# Fitting an antibody Fv to an arginine-rich surface

Arginine poses a mixed chemical problem for a binder: it carries a positive charge, donates hydrogen bonds and offers a flat face for packing. This site on a dinitrogenase iron-molybdenum cofactor biosynthesis domain-containing protein from Pseudomonadota presented several arginines on loops, interspersed with acidic residues.

Target sequence: MKIAIAVTSSEEDAHVDRRGARAPYYLILTTDSGLSKILSNPVSQDERRVGPQAAAFLVSEGVDEVVAGDFGPKFRAELENNKITCTEMTGTASQVIDKLMS

Starting Fv: VH: DVQLKQSGSSLVQPSQSLSVTCTVSGFSLTDYSVHWVRQSPGKGLEWLGVINDDGIATYNAAFISRLSITKDNSKSQVFFKMNSLQARDTAIYYCARDLKDDDIPSGMDYWGQGTSVTVSS VL: DIQVTQTPSSLSASLGGKVTITCKTSQDIHFSLAWYQHKPGKGPRLLIHYASTLQPGIPSRFSGSGSGRDYSFSISNLEPEDIATYYCLQVYGKLTFGGGTKLEIK

Structure prediction before any mutation:
Amino acid sequence: MKIAIAVTSSEEDAHVDRRGARAPYYLILTTDSGLSKILSNPVSQDERRVGPQAAAFLVSEGVDEVVAGDFGPKFRAELENNKITCTEMTGTASQVIDKLMS
Amino acid sequence: DVQLKQSGSSLVQPSQSLSVTCTVSGFSLTDYSVHWVRQSPGKGLEWLGVINDDGIATYNAAFISRLSITKDNSKSQVFFKMNSLQARDTAIYYCARDLKDDDIPSGMDYWGQGTSVTVSS
Amino acid sequence: DIQVTQTPSSLSASLGGKVTITCKTSQDIHFSLAWYQHKPGKGPRLLIHYASTLQPGIPSRFSGSGSGRDYSFSISNLEPEDIATYYCLQVYGKLTFGGGTKLEIK
Repeated sequence: MKIAIAVTSSEEDAHVDRRGARAPYYLILTTDSGLSKILSNPVSQDERRVGPQAAAFLVSEGVDEVVAGDFGPKFRAELENNKITCTEMTGTASQVIDKLMS
Repeated sequence: DVQLKQSGSSLVQPSQSLSVTCTVSGFSLTDYSVHWVRQSPGKGLEWLGVINDDGIATYNAAFISRLSITKDNSKSQVFFKMNSLQARDTAIYYCARDLKDDDIPSGMDYWGQGTSVTVSS
Repeated sequence: DIQVTQTPSSLSASLGGKVTITCKTSQDIHFSLAWYQHKPGKGPRLLIHYASTLQPGIPSRFSGSGSGRDYSFSISNLEPEDIATYYCLQVYGKLTFGGGTKLEIK
């Protein structure tokens, strides 16, 4: 299972970003292996249609779930149309990973 | 070319209503939320409410009993109505676009020119 | 509702200097803070959103930082055009402006 966690920076224990579609990075957690990697969000700086574009990027990465503080309505709709779970959480990446893996 | 144009200034007697129309161009009301803010003499800025891209309005609790925000997407117009005005409601009233389309609220980047409202005492 | 306490209410500083304005909120707002410049006779101008992101066209001598309940805004290399009132705005819940900070340059 692949989980994308929206994070505010590429630092080791970054905060979960409130902005699901505009976070500068996603921390990709593969739950079967427990491995994680940081991806840059290619659309975080785009002026328009960031929600649908971020969803398309995450679909292309094969994620099953997205964790962020909040989800814009078009971002949420596009993720749900692609059977990707939207989960609202706050805190640091390590706190969120602990909750997701328990 | 983003613009928000407001209806003109008003002199209002106590207990009467204020209506302001904000006509937008360069963006769609189905993509962006529009906020209302006032600036009172000596008090600074105060948020009044917002109408979201889906047409749902949210209000500052202090104003909810006398404030209505509606819109017509096809006319690119947002309508602000406030009832029961008193002298303390004398202010410049602004409409403003939320910064981001199809995202969570982030602030207001483009502002109308303001509508000066004076409530006689 | 989220309370916002902005300090100081006024500042006086020299050209070329640096000033810092703070906003504290009654709860964690997760970087959901904007900073505005407001000059007499003009509408408010957005300088910074999401705590630290500069708007296009805003000089880099303006900066924002902070997290949780505590946020700061700084202007370095002060110029005469920086004379204004500055406001923070929390956008996590129903929007709330800070009380404002009048900046004067002596």

All structures and binding outcomes here were predictions, with no measured affinities behind them. Residues were numbered sequentially along each chain, without an antibody numbering scheme.

At the start, VH lay against target R22, R48, D70 and K74, VL covered target T8, H15, D17, R19 and T90, and both chains met at target R18. A script chose the mutations, and each mutant was built on and compared with the template, the best design up to that point.

## 1. VH Y32F, VH D103I and VL S32R

VH Y32 had grazed target R48, VH D103 had lightly touched target R22 and G72, and VL S32 had hydrogen-bonded to target R18. The combination was predicted to be strongly deleterious and was dropped. No reliable complex emerged. Placing an arginine beside target R18 may have caused repulsion and crowding, although the mutations could not be judged separately.

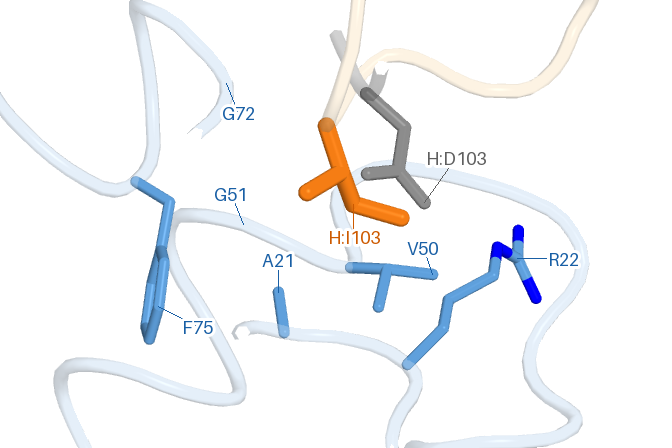
VH D103I near target R22, V50, G72 and F75, with the old side chain in gray, the new one in orange and target residues in blue. The close-ups each come from a single predicted structure, whose polar contacts are dashed; the description keeps to bonds found in a majority of the models.

## 2. VL H30Q

VL H30, in CDR-L1, had rested against target T90. Glutamine was predicted to be beneficial, and this mutant became the template. The new side chain packed against target R18 instead, suggesting that a flexible, neutral amide suited the surroundings of that arginine.

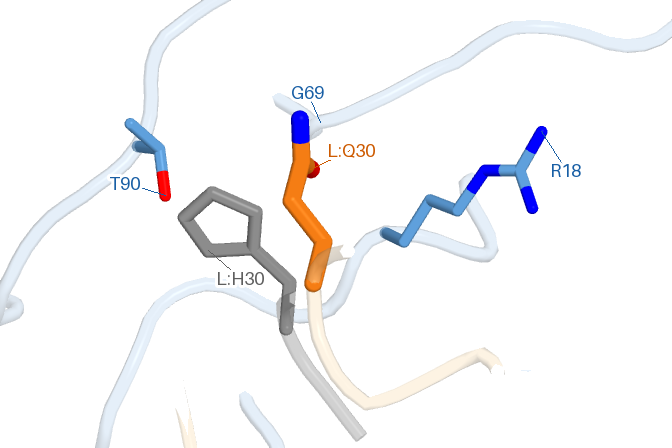
VL H30Q with target R18, G69 and T90.

## 3. VH D101W, VL D28V and VL Q30N

VH D101 had packed against target R48, VL D28 had skimmed target T90, and VL Q30 had leaned on target R18. The predicted effect was strongly deleterious, so the template stood. The Fv could not be placed with confidence. Removing acidic residues near a basic surface was one possible cause, and the bulk of tryptophan another.

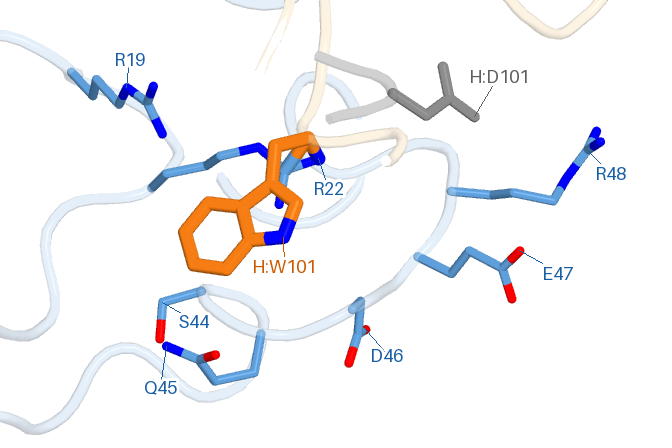
VH D101W with target R19, R22, E47 and R48.

## 4. VL F31N

The ring of VL F31 had lain against target T8 and H15. Asparagine was predicted to be deleterious and was not kept. It made no persistent target contact, although elsewhere VH D103 gained a salt bridge to target R22 and the VL V91 backbone a hydrogen bond to target R18. The position probably preferred a nonpolar side chain.

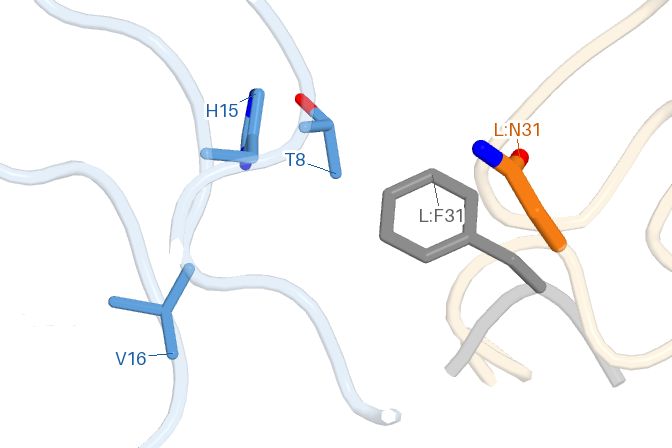
VL F31N beside target T8, H15 and V16.

## 5. VL S32L

Leucine replaced the small CDR-L1 serine that had hydrogen-bonded to target R18. This mutation was predicted to be strongly deleterious and was discarded. Leucine packed against target R18 and R19, but the Fv shifted. Despite some new contacts, VH I104 and VL Q30 came off target R18, and VL F31 left target H15. The larger side chain, unable to hydrogen-bond, apparently did not fit the original arrangement.

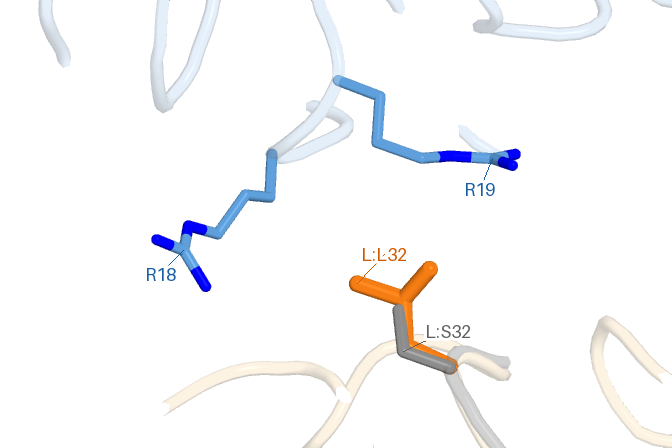
VL S32L with target R18 and R19, the old binder overlaid on the new pose.

## 6. VH D101S

VH D101, in CDR-H3, had sat against target R48. Serine was predicted to be neutral, leaving the template unchanged. It only brushed target R22, E47, R48 and R49. Meanwhile, VH D31 gained packing against target R48 and VH Y32 a hydrogen bond to target E47, which may have compensated.

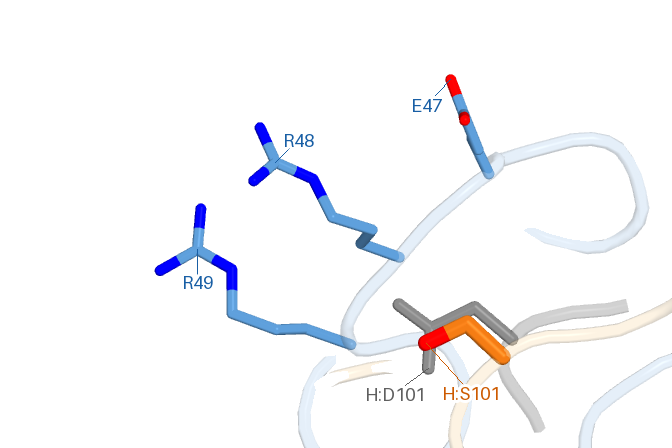
VH D101S near target E47, R48 and R49.

## 7. VH I104D, VL F31S and VL Y92V

VH I104 had packed against target R18 and D70, VL F31 against target T8 and H15, and VL Y92 against target R18. Together the mutations were predicted to be strongly deleterious, and none was retained.

VL V92 still reached target R18, but VH D104 made only glancing contacts and VL S31 no steady ones. The Fv moved, breaking the hydrogen bonds from VL S32 to target R18 and from VL Y50 to target D17. Losing so much nonpolar surface probably unseated it.

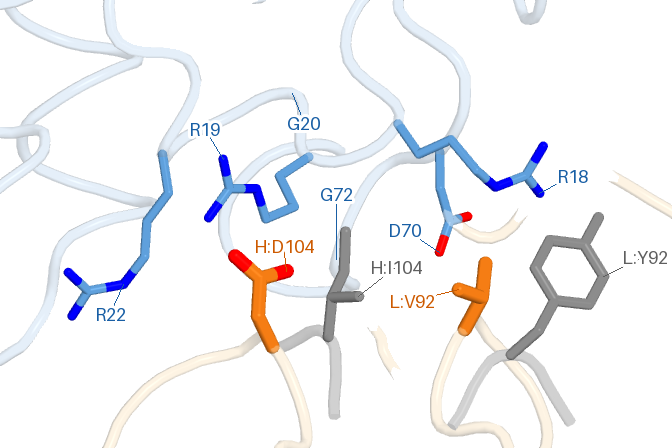
VH I104D and VL Y92V with target R18, R19, R22, D70 and G72.

## 8. VL Y50F

VL Y50, in CDR-L2, had packed along target D17, R18 and R19, hydrogen-bonding to D17 and the R18 backbone. Removing its hydroxyl was predicted to be deleterious, so tyrosine stayed. Phenylalanine still lay against target D17 and R19 but lost the hydrogen bonds and the R18 packing. The hydroxyl seemed to anchor the ring on this loop.

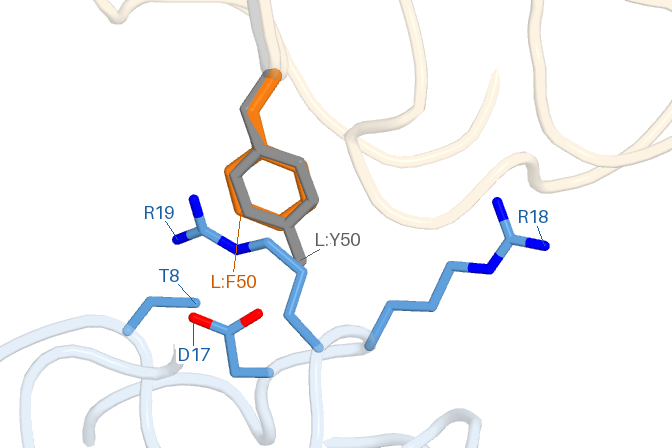
VL Y50F with target T8, D17, R18 and R19.

## 9. VL Y50R

Arginine replaced the same tyrosine, which had spanned target D17 to R19. The prediction was strongly deleterious, and the mutant was set aside. There was no trustworthy pose to inspect. Although arginine could in principle pair with target D17, repulsion from target R18 and R19 plausibly outweighed that.

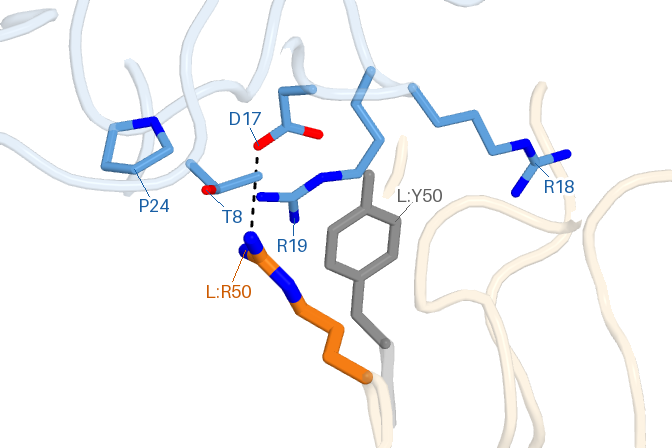
VL Y50R near target D17, R18, R19 and P24.

## 10. VL Y50H

Histidine put a smaller, polar ring where tyrosine had bonded to target D17 and the R18 backbone. It was predicted to be strongly deleterious and was not adopted. It packed against and hydrogen-bonded to target R19 but no longer engaged D17 or R18. Since phenylalanine had cost less, the larger, less polar ring probably mattered alongside the hydroxyl.

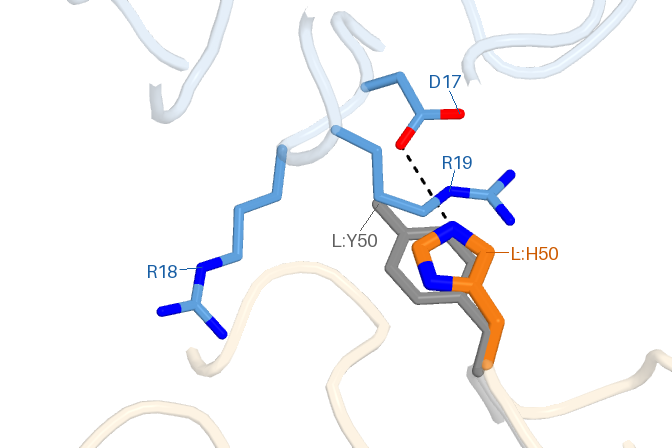
VL Y50H beside target D17, R18 and R19.

## 11. VH D53Y, VL T53E and VL K94D

VH D53, in CDR-H2, had formed a salt bridge with target K74, while VL T53 in CDR-L2 and VL K94 in CDR-L3 had made no lasting target contact. The set was predicted to be beneficial, and all three mutations entered the template.

VH Y53 packed against target K74, VL E53 formed a salt bridge with target R19, and VH D101 gained one with target R48. VL D94 stayed out of contact but may have improved overall charge complementarity. No single mutation could be given the credit.

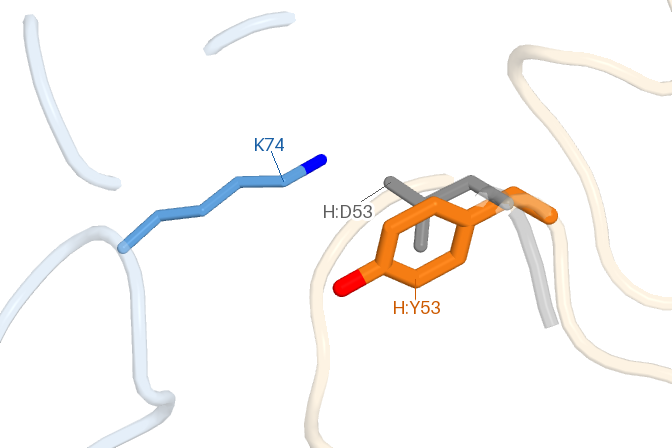
VH D53Y with target K74.

## 12. VL F31Y

This mutation added a hydroxyl to the ring that had rested on target T8 and H15. It was predicted to be deleterious, and phenylalanine remained. Tyrosine merely grazed those residues. Farther away, VH Y53 gained packing against target P73, while VH D101 lost a hydrogen bond to the target R49 backbone. The added polarity or length probably suited this patch poorly.

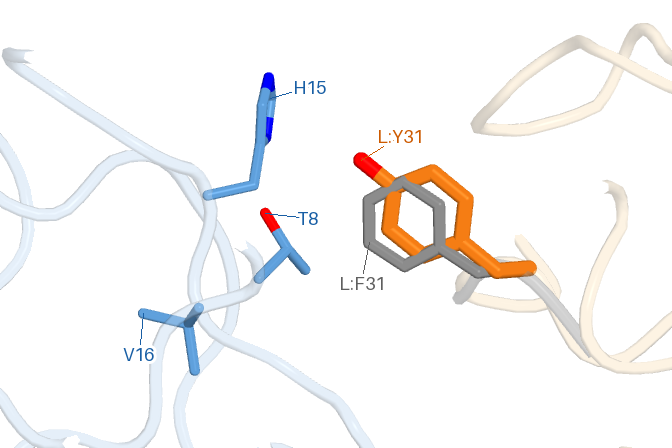
VL F31Y near target T8, H15 and V16.

## 13. VH D103R, VL Y50L and VL E53D

VH D103 had lain along target G72, P73 and K74, hydrogen-bonding to the K74 backbone. VL Y50 had held target D17 to R19, and VL E53 had paired with target R19. Predicted to be strongly deleterious, the mutant was dropped. It gave no dependable structure. Losing VL Y50 was a likely contributor given the single mutants there, and the charge reversal may have added to the cost.

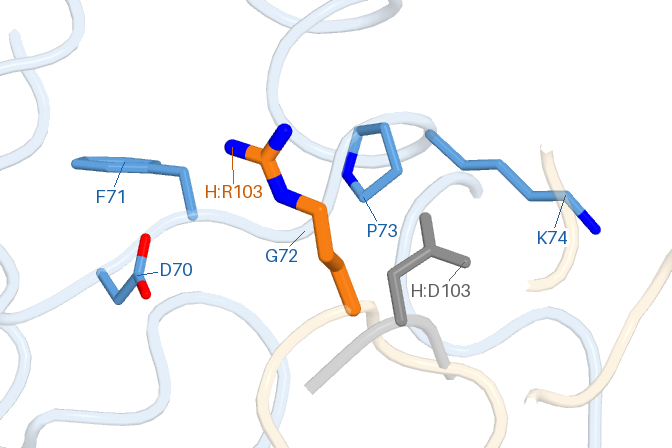
VH D103R with target D70 through K74.

## 14. VH K100D, VL F31D and VL L95Y

VH K100 had packed against target R22 despite their like charges. VL F31 had covered target T8 and H15, and VL L95 had lacked a steady target partner. The combination was predicted to be deleterious and was not carried forward.

VH D100 formed a salt bridge with target R22, but neither new VL residue held a contact, and VH D101 lost its bridge to target R48. A charge at VL position 31 may have masked any gain from the new pairing.

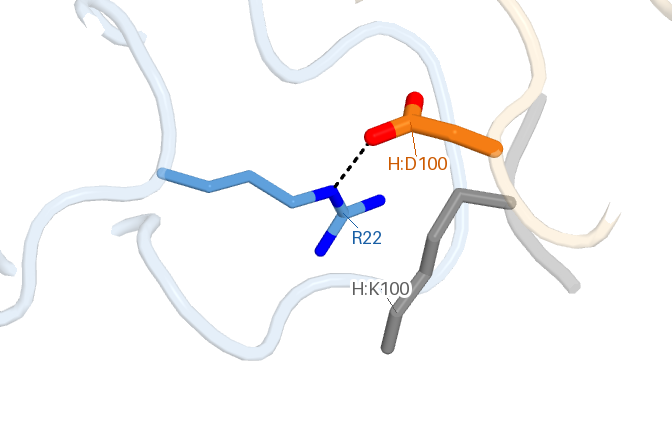
VH K100D beside target R22.

## 15. VL F31L

Leucine replaced the aromatic ring that had contacted target T8 and H15. The predicted effect was neutral, and the template kept phenylalanine. Leucine made no stable target contact, and VL Y50 lost its packing against target R18, so the contacts did not explain the tolerance. Compared with asparagine and tyrosine, leucine suggested that nonpolar character mattered more here than a particular contact.

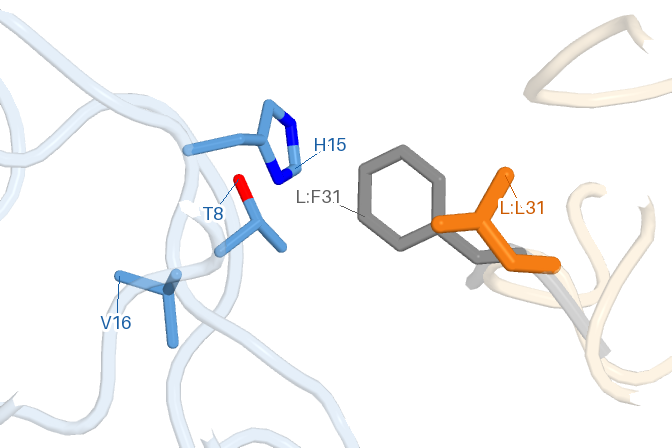
VL F31L with target T8, H15 and V16.

## 16. VH Y53Q, VH D102Q and VL S32F

VH Y53 had leaned on target K74, VH D102 had formed a salt bridge with target R22, and VL S32 had hydrogen-bonded to target R18. These mutations were predicted to be strongly deleterious and were discarded. The binding geometry was left uncertain. Crowding at VL position 32 would be consistent with the leucine mutant there, though either VH change could also have contributed.

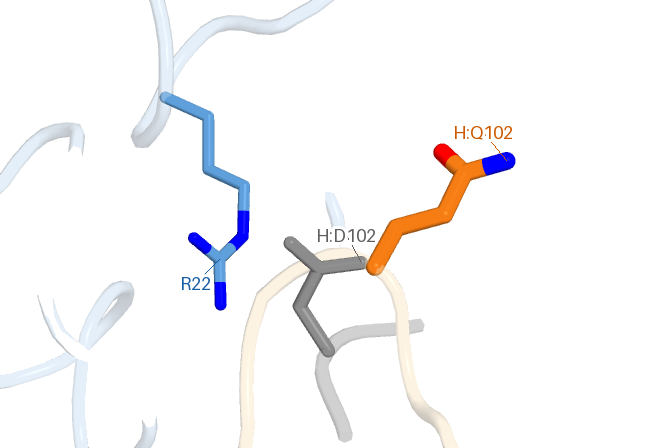
VH D102Q near target R22.

## 17. VH K100Y

VH K100, in CDR-H3, had held its positive charge close to target R22 while packing against it. Tyrosine was predicted to be beneficial and joined the template. It preserved the packing without the like charge, so relief of repulsion was the likely reason. Aromatic rings also tend to sit favorably against arginine.

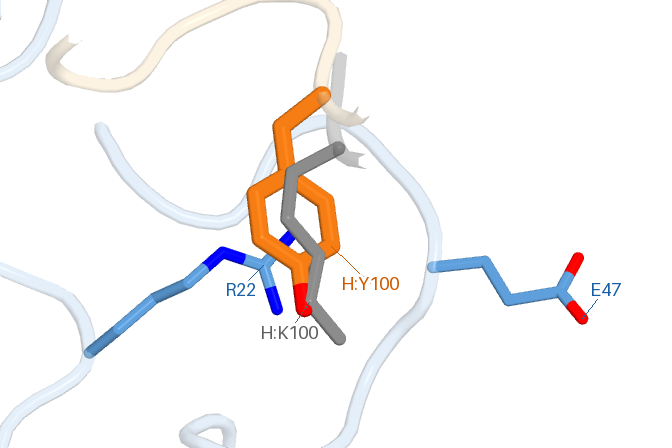
VH K100Y with target R22 and E47.

## The best design

Final Fv: VH: DVQLKQSGSSLVQPSQSLSVTCTVSGFSLTDYSVHWVRQSPGKGLEWLGVINYDGIATYNAAFISRLSITKDNSKSQVFFKMNSLQARDTAIYYCARDLYDDDIPSGMDYWGQGTSVTVSS VL: DIQVTQTPSSLSASLGGKVTITCKTSQDIQFSLAWYQHKPGKGPRLLIHYASELQPGIPSRFSGSGSGRDYSFSISNLEPEDIATYYCLQVYGDLTFGGGTKLEIK

Mutant 17 was the best overall, carrying VH D53Y and K100Y with VL H30Q, T53E and K94D. Relative to the start, these mutations together were predicted to be strongly beneficial, and the interface was modelled with confidence.

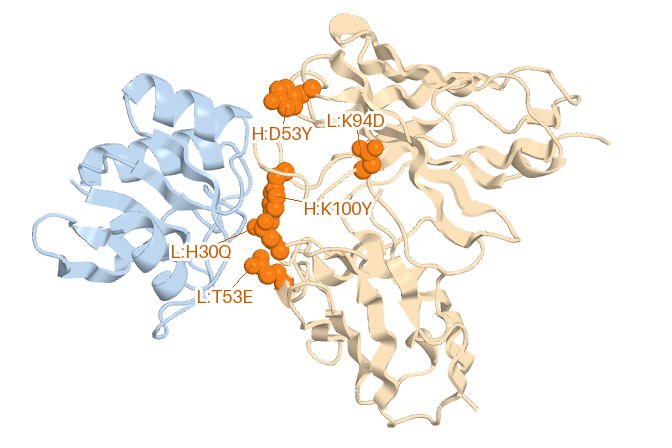
The whole final complex, with the target in pale blue, the binder in pale orange and side chains that differ from the start as orange spheres.

## What this target wanted from a binder

The predictions favored a close fit around target D17, R18 and R19. Tyrosine did best at VL position 50, supplying both a ring and a hydrogen-bonding hydroxyl. Target R18 was served by the small, polar VL S32 and by packing from VL Q30, VL Y92 and VH I104, although the last two were never mutated alone. VL position 31 favored a nonpolar side chain, either phenylalanine or leucine.

Around that center, the favored design met basic residues with acids or aromatic rings. VL E53 paired with target R19, VH D103 with target R22, and VH D31 and D101 with target R48, though serine was tolerated at VH position 101. VH Y100 packed against target R22, while VH Y53 and D102 covered target P73 and K74.

The predictions argued against bulk at VL position 32, polar groups at VL position 31, replacing VL Y50, and positive charge beside the target's arginines. Added acids appeared in a beneficial mutant only when the nonpolar side chains at the interface were left in place.